A binder for this site on bacterial 7-carboxy-7-deazaguanine synthase has to fit a chemically mixed surface, much of it built from loops. Leucine, valine and phenylalanine side chains lie among polar groups and the positive charges of lysine and arginine. Covering the nonpolar patches is generally favorable, but polar groups that lose their water in the process need new partners.

Target sequence: MDDITFLPREEVFKLKLVVNELFLSIQGESTFAGYPCAFIRLTGCNLRCRWCDTTYAFSEGKLLPIEAIINQIQKFNIPLVEVTGGEPLLQKNTLHLLRLLCDLGYQVLLETSGALSIRQVDPRVHRIVDLKCPSSGESEKNLLANLDWLREKDELKFVIGNNEDYQWAKTKLKEEKERLTKVKAITFSPVFGELEPSILSEWILADRLNVRLGLQIHKYIWHPEARGV

Starting design, a 77-residue minibinder: MSEEDLQTAVSYIRSLRSQAEFEVFYQIFVLNFPETAGGFADEELRGFFRSLWERIRRGEANFEDARQAIVEFLARQ

Backbone model:
């Protein structure tokens, strides 16, 4: 098992990350959907998915020490914390941030594209890992080895834009059945504004497919293009 | 730097579409992060990107010319 190098807490506090935004909102996309959540959105992404709704995170950010991030998270005073981005695992110091948040007693979520290795992520973190469908334009970037490193608390997410994506995702579930039996949830989420949730629901029910339907509930609470939510 | 980390960096460079996005790449892989945090270890590589960024920042090169130079540099690996 490849663990990250141990550092004393005072040294971890000095490590830096490029941060897009720190904000308090409602978790909208996972089995934690509906709970208040403190968000750490990190800047930079190695993918350009066609339907990305956080493209401002590709370039907008500030360099902050982890200590400043933690100080703000503590002020939110909410036990659930999510690290997301762009692609959080693009910055290796994210691994130290995740461990530190767990050490401090937070319930920690990581949302990641599935294109970079999740192997070194602290085992206490709940990971929401995408498998990019073809209409994203990035399905060739999926790191399928990640499926071997999924744990019982992890979730796998397929963002579905059309029927071709749906059929592709079904095939992946069949092909990878043995690697996926232990995960907490497998979620199909419709691309907002492109696939009606009712249509995706009809496909799931017609196929008796044992997956969770996931909606981005924060897009129904706030303006769909709102930032900081 | 591991081979996986280098491939990640190359993939990221190829995705960049603006000077503002290049600046984030530069901060992550060249300017602010040591090798232990995923930054480039090779001084020739760091020097190349540092020089390129300085010219862009001073207005002596534009991002599109810089992207072409990066592609050519990485092809020589």
């Amino acid at each position: 098992m490849d663990d990250i190098t141990f550092l004393p807490r005072e040294e971890v506090f000095k490590l830096k990350l490029v941060v897009n935004e720190l904000f308090l909102s409602i978790q909208g996309e996972s089995t934690f959907a509906g709970y208040p959540c403190a968000f750490i959105r990190l800047t930079g992404c190695n993918l350009r998915c066609r339907w990305c709704d956080t493209t401002y995170a590709f370039s907008e950010g500030k360099l902050l020490p982890i200590e400043a991030i933690i100080n703000q998270i503590q002020k939110f005073n909410i036990p659930l914390v999510e690290v997301t981005g762009g692609e959080p695992l693009l910055q290796k110091n994210t691994l130290h941030l995740l461990r530190l948040l767990c050490d401090l007693g937070y319930q920690v979520l990581l949302e990641t594209s599935g294109a970079l290795s999740i192997r070194q992520v602290d085992p206490r973190v709940h990971r929401i890992v995408d498998l990019k469908c073809p209409s994203s334009g990035e399905s060739e970037k999926n790191l399928l080895a990640n499926l071997d490193w999924l744990r019982e608390k992890d979730e796998l997410k397929f963002v579905i834009g059309n029927n071709e994506d749906y059929q592709w995702a079904k095939t992946k579930l069949k092909e990878e059945k043995e690697r996926l039996t232990k995960v907490k949830a497998i979620t199909f989420s419709p691309v907002f504004g492109e696939l009606e949730p009712s249509i995706l629901s009809e496909w799931i029910l017609a196929d008796r497919l044992n997956v969770r339907l996931g909606l981005q509930i924060h897009k129904y609470i706030w303006h769909p293009e709102a930032r900081g939510v | 730097m591991s081979e996986e980390d280098l491939q990640t960096a190359v993939s990221y460079i190829r995705s960049l579409r603006s000077q503002a996005e290049f600046e984030v790449f530069y901060q992550i892989f060249v300017l602010n992060f040591p090798e232990t945090a995923g930054g480039f270890a090779d001084e020739e590589l760091r020097g190349f990107f540092r020089s390129l960024w300085e010219r862009i920042r001073r207005g002596e090169a534009n991002f599109e010319d810089a992207r072409q130079a990066i592609v050519e540099f990485l092809a020589r690996q």

Every structure and every effect on binding described here is computed, not measured. Each variant is made from, and compared with, the current lead, which at first is the starting design. Substitutions are always in the binder.

## Variant 1: Ser15 to Glu

Ser15 to Glu leaves predicted binding essentially unchanged. Both residues, in helix 1, lie against the target's Arg48 and hydrogen-bond to it through their backbone. Glutamate also meets target Asn46 and forms a salt bridge with Lys141, but approaches the negative Glu138, so attraction and repulsion may cancel. Serine stays.

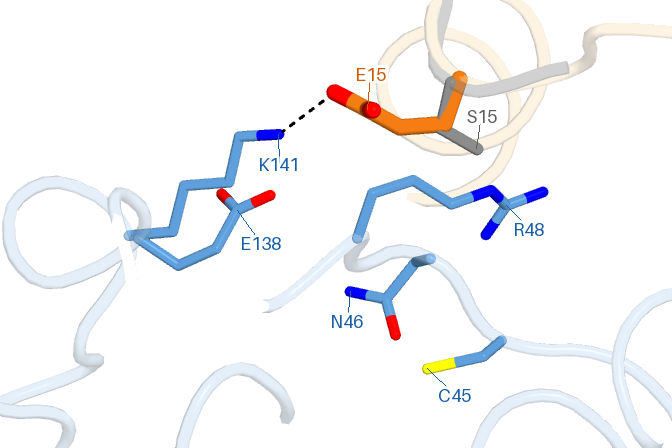
Ser15 to Glu, with the old side chain gray, the new one orange, and target residues including Arg48, Glu138 and Lys141 blue. Each close-up shows one of several predicted models, with close polar atoms joined by dashes; the discussion ignores those that don't recur across predictions.

## Variant 2: Positions 5, 15 and 28

With Asp5 to Tyr, Ser15 to Asn and Ile28 to Ser, predicted affinity falls sharply. Tyrosine touches target Lys92 but cannot keep aspartate's salt bridge to it, and the small Ser28 gives up most of isoleucine's packing against target Gln91. Asn15 gains a hydrogen bond to the target backbone at Asn46. The losses plausibly dominate, though no single substitution can be blamed.

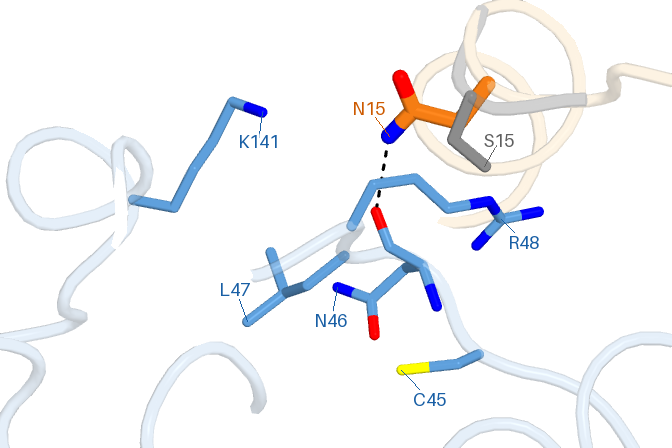
Ser15 to Asn beside target Asn46, Leu47 and Arg48.

## Variant 3: Ala20 to Glu

Ala20 to Glu is predicted to be harmless, but brings no gain and is not kept. Either side chain at this helix 2 position only grazes target Ser59, so the added charge seems to have little to act on.

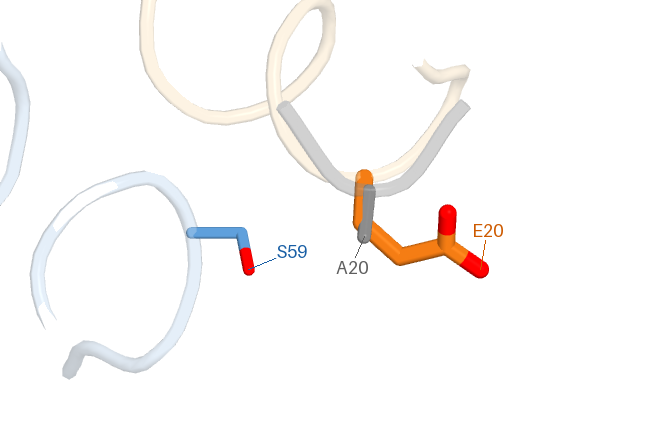
Ala20 to Glu near target Ser59.

## Variant 4: Phe33 to Ser

Phe33 to Ser scores about level with the current lead, which stays in place. Neither residue at this loop position holds a consistent contact with the target. Binder Thr36 picks up a contact with target Leu15, without evident benefit.

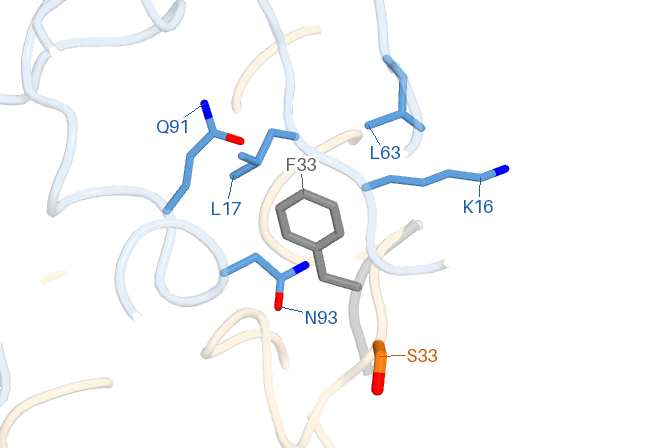
Phe33 to Ser, with target Lys16, Leu63, Gln91 and Asn93.

## Variant 5: Positions 15, 21 and 37

Combining Ser15 to Gln, Glu21 to Trp and Ala37 to Asp makes the modelled interaction much weaker. The variant cannot be placed reliably on the target, so its contacts are unknown. In the current lead, Glu21 forms a salt bridge with target Arg48, which tryptophan cannot do. That is one possible cause, tangled with the other substitutions.

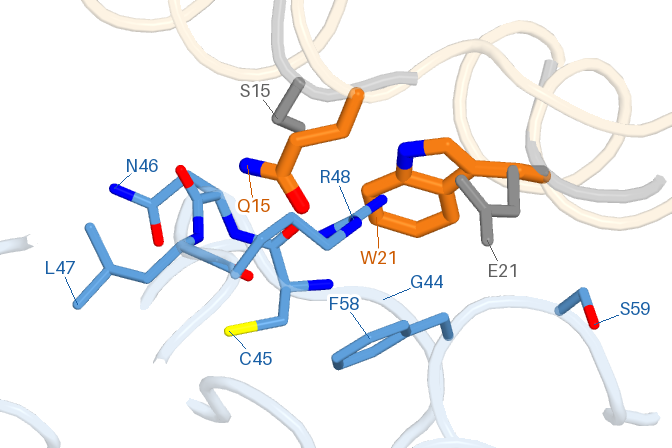
Glu21 to Trp and Ser15 to Gln, superimposed on the earlier pose, with target Asn46, Arg48, Phe58 and Ser59.

## Variant 6: Asn32 to Asp

After Asn32 to Asp, predicted affinity hardly moves. Asparagine, in helix 2, rests on target Leu63, whereas aspartate lies against target Lys92 and hydrogen-bonds to its backbone. The exchange appears even and is not adopted.

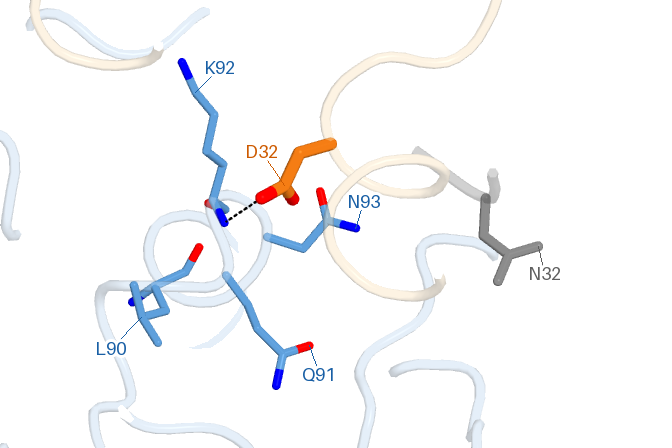
Asn32 to Asp near target Gln91, Lys92 and Asn93, with the old binder superimposed on the new pose.

## Variant 7: Ala37 to Gly

Ala37 to Gly has no clear effect on predicted binding. This helix 3 alanine only brushes target Lys92 and Asn93, and glycine still brushes Lys92, suggesting that the methyl group contributes little. The starting design remains the current lead.

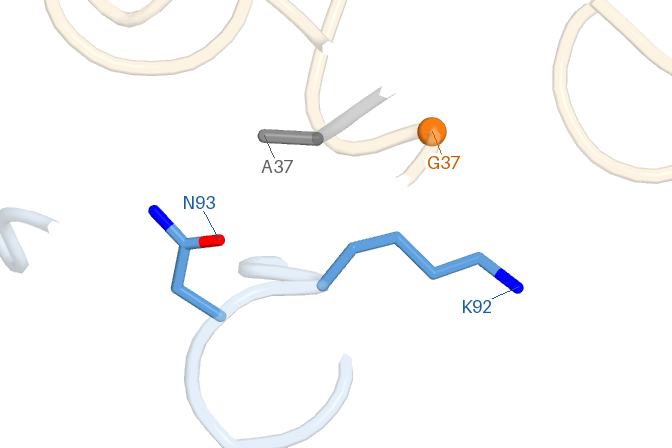
Ala37 to Gly near target Lys92 and Asn93.

## Variant 8: Ser15 to His

Ser15 to His is predicted to be harmful. Histidine still touches target Arg48, but the backbone hydrogen bond to that residue disappears. The ring may disturb the local fit, and new contacts from binder Ile28 to target Leu90 and binder Pro34 to target Lys92 do not make up the difference.

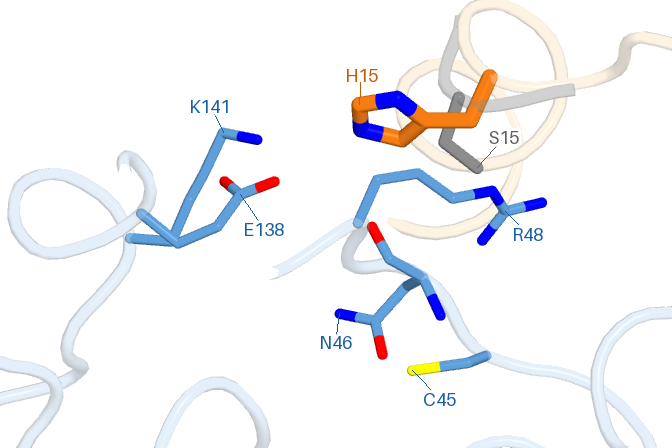
Ser15 to His among target Asn46, Arg48, Glu138 and Lys141.

## Variant 9: Positions 24, 32 and 37

With Val24 to Ile, Asn32 to Phe and Ala37 to Met, predicted affinity rises greatly. Isoleucine meets the same target residues as valine, Thr43 and Ser59, with an extra carbon. Position 32 leaves target Leu63 to spread across Gln91, Lys92 and Asn93, while Met37 has no lasting target contact. This comparison cannot divide the credit. All three substitutions are carried forward in the new current lead.

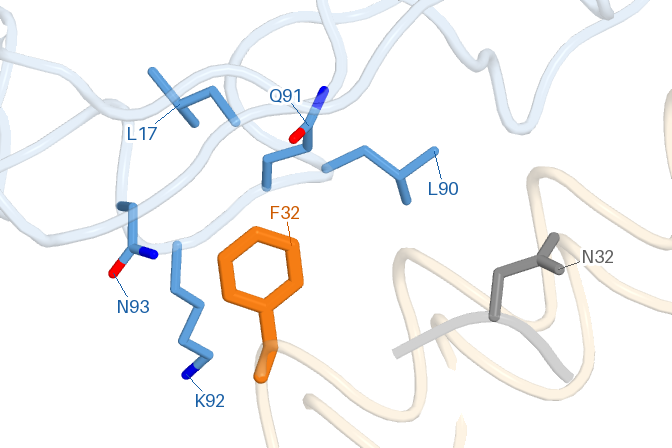
Asn32 to Phe by target Gln91, Lys92 and Asn93, with the old binder superimposed on the new pose.

## Variant 10: Thr8 to Phe

Thr8 to Phe scores far below the current lead. Threonine, in helix 1, sits against target Leu116, and the ring reaches Leu90 as well. However, the binder shifts: despite some new contacts, its Glu21, Gln27 and Phe32 lose their packing with target Ser59, Val18 and Gln91, respectively. The likely lesson is that a locally attractive hydrophobic contact can unsettle the wider interface.

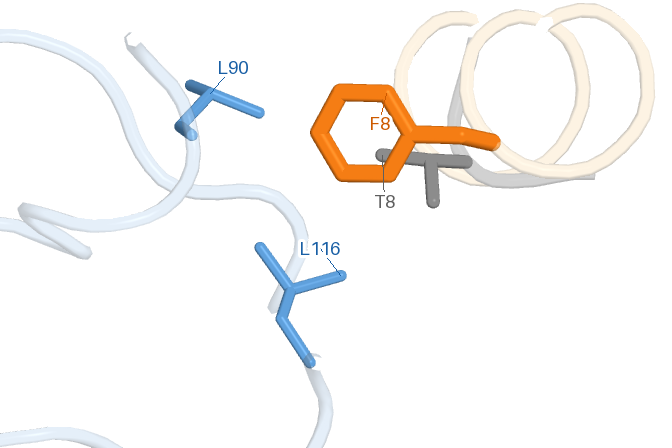
Thr8 to Phe beside target Leu90 and Leu116.

## Variant 11: Positions 16, 28 and 31

Leu16 to His, Ile28 to Val and Leu31 to Asn together strongly reduce predicted binding. His16 stays peripheral, Val28 touches a broader patch than isoleucine did, and Asn31 adds hydrogen bonds to target Lys16, Gln91 and Lys92. Meanwhile, target Arg48 loses its salt bridge with binder Glu21 and its contact with binder Arg17. That loss may outweigh the new hydrogen bonds, which must also repay the cost of displacing water.

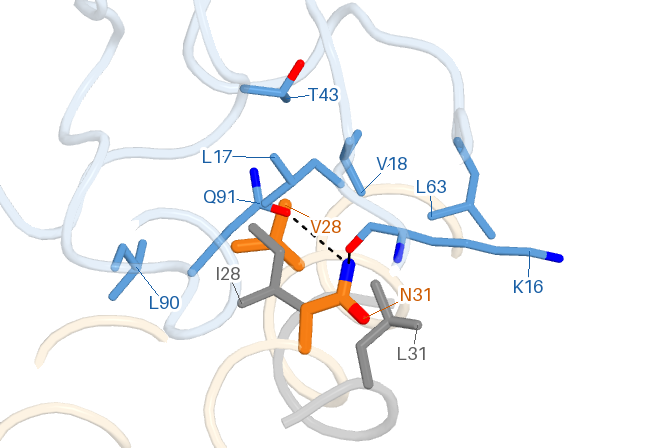
Ile28 to Val and Leu31 to Asn, with target Lys16, Val18, Thr43, Leu90 and Gln91.

## Variant 12: Phe32 to Asn

Phe32 to Asn improves predicted binding. The ring lay across target Gln91, Lys92 and Asn93. The restored asparagine keeps contact with Lys92 and hydrogen-bonds to the target backbone at Leu90 and Lys92, which it did not do in the starting design. A small amide seems to suit this loop's backbone better than a nonpolar ring. This becomes the current lead, retaining Ile24 and Met37.

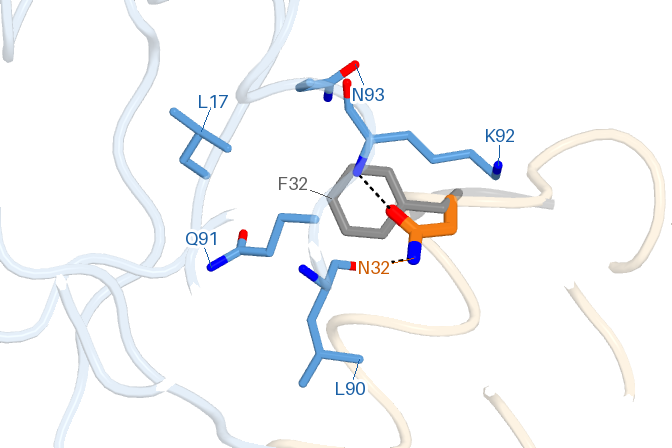
Phe32 to Asn beside target Leu90, Gln91, Lys92 and Asn93.

## Variant 13: Gln27 to Lys

On changing Gln27 to Lys, the modelled interaction gets much weaker. Both residues merely skim target Val18, so local contacts explain little. Further along helix 2, binder Leu31 leaves target Leu63, and binder Asn32 trades its hydrogen bonds to target Leu90 and Lys92 for one to the Lys16 backbone. The damage may therefore be indirect.

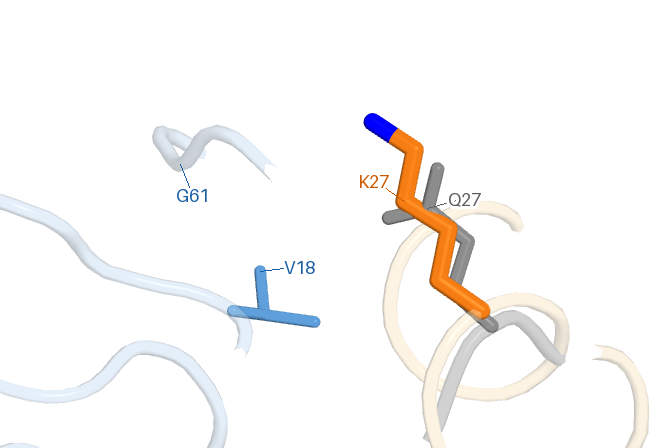
Gln27 to Lys near target Val18 and Gly61.

## Variant 14: Positions 4, 21 and 32

Glu4 to Arg, Glu21 to Tyr and Asn32 to Phe jointly score far below the current lead. Arg4 reaches target Leu143. Tyr21 lies against target Arg48, Phe58 and Ser59 but forfeits the salt bridge, and Phe32 forfeits asparagine's hydrogen bonds. Phenylalanine has already proved the less favored choice at position 32, so it probably accounts for part of the drop.

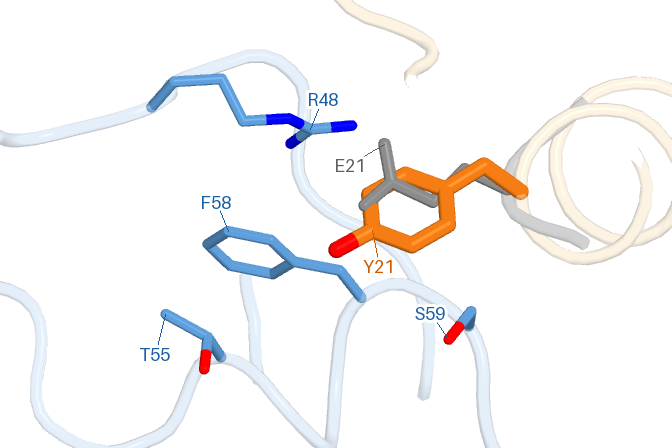
Glu21 to Tyr among target Arg48, Thr55, Phe58 and Ser59.

## Variant 15: Positions 4, 20 and 31

With Glu4 to Arg, Ala20 to Val and Leu31 to Phe, predicted binding is reduced. Arg4 and Val20 make firmer contact with target Ser117 and Ser59, respectively, and Phe31 keeps leucine's target partners, Lys16 and Leu63. Binder Ser15 even gains a hydrogen bond to the target backbone at Cys45. These contacts do not explain the decline.

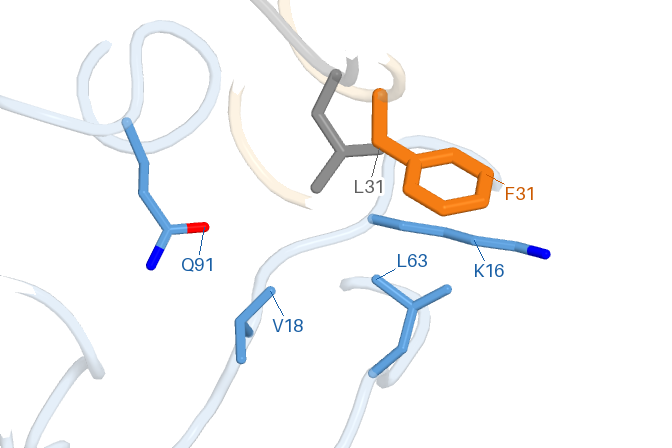
Leu31 to Phe beside target Lys16, Val18, Leu63 and Gln91.

## Variant 16: Glu21 to Leu

Glu21 to Leu is predicted to be very harmful. Leucine keeps contact with target Phe58 and adds Ser59, but the salt bridge to target Arg48 is gone, and binder Arg17 also loses its packing there. With position 21 changed alone, this is the clearest sign that the charge pair matters.

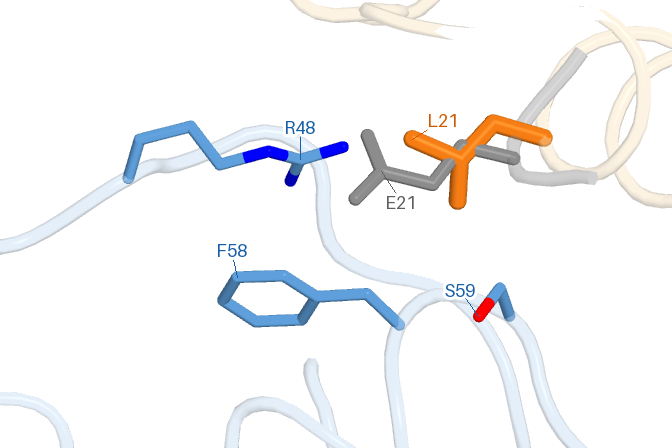
Glu21 to Leu with target Arg48, Phe58 and Ser59.

## Variant 17: Ile24 to Val

Returning Ile24 to Val makes predicted affinity fall steeply. Both residues touch target Thr43 and Ser59, so the difference presumably lies in how fully isoleucine fills the space. This reversal isolates position 24 and points to it as a major source of the gain in variant 9.

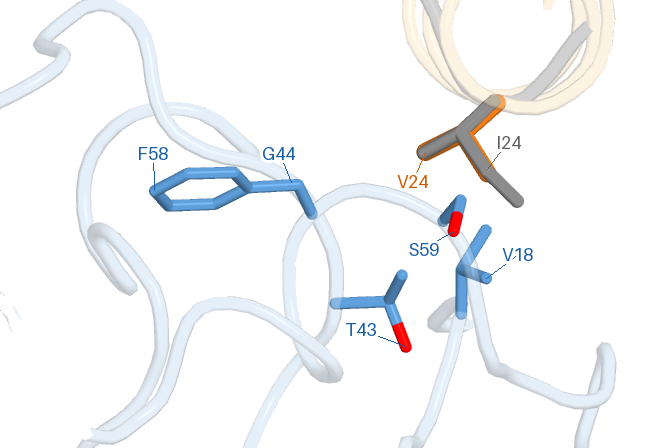
Ile24 to Val among target Val18, Thr43, Phe58 and Ser59.

## Variant 18: Ser15 to Val

Ser15 to Val greatly weakens the modelled interaction. Valine preserves the contacts with target Asn46 and Arg48, including the backbone hydrogen bond. Yet binder Leu31 loses target Leu63, and binder Asn32 loses its hydrogen bonds to target Leu90 and Lys92. Since the larger glutamate was tolerated in the starting design, branching near the backbone is a likelier cause than size alone.

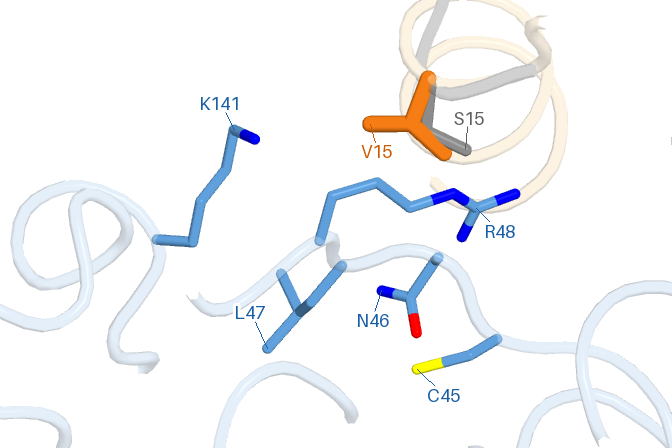
Ser15 to Val beside target Cys45, Asn46 and Arg48.

## What the predictions favor

The best design is variant 12, which differs from the start by Val24 to Ile and Ala37 to Met. Its predicted binding is greatly improved over the start, and its interface is modelled with confidence.

Final sequence: MSEEDLQTAVSYIRSLRSQAEFEIFYQIFVLNFPETMGGFADEELRGFFRSLWERIRRGEANFEDARQAIVEFLARQ

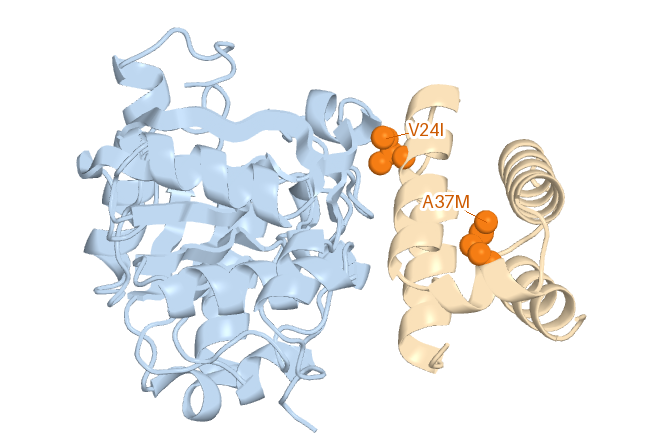
The whole final complex, with the target pale blue, the binder pale orange, and the side chains that differ from the start as orange spheres.

The predictions favor an interface carried largely by the binder's helix 2: glutamate at 21 to pair with target Arg48, isoleucine at 24 against target Thr43 and Ser59, and a small hydrogen-bonding residue, asparagine, at 32 for the target backbone at Leu90 and Lys92. On helix 1, serine suits position 15, although glutamate is tolerated in the starting design.

Other binder residues make supporting contacts whose individual worth is untested: Asp5 with target Lys92, Tyr12 with target Cys45, Asn46 and Leu90, Ile28 with target Gln91, and Leu31 with target Lys16 and Leu63. Met37 has no separately demonstrated benefit.

The predictions disfavor replacing the acid at 21 with a hydrophobic residue, shortening Ile24, and placing phenylalanine at 8, histidine or valine at 15, or lysine at 27. With Ile24 present, they also prefer asparagine to phenylalanine at 32. Overall, they favor snug packing that preserves the salt bridge to target Arg48 and the hydrogen bonds to the target's backbone.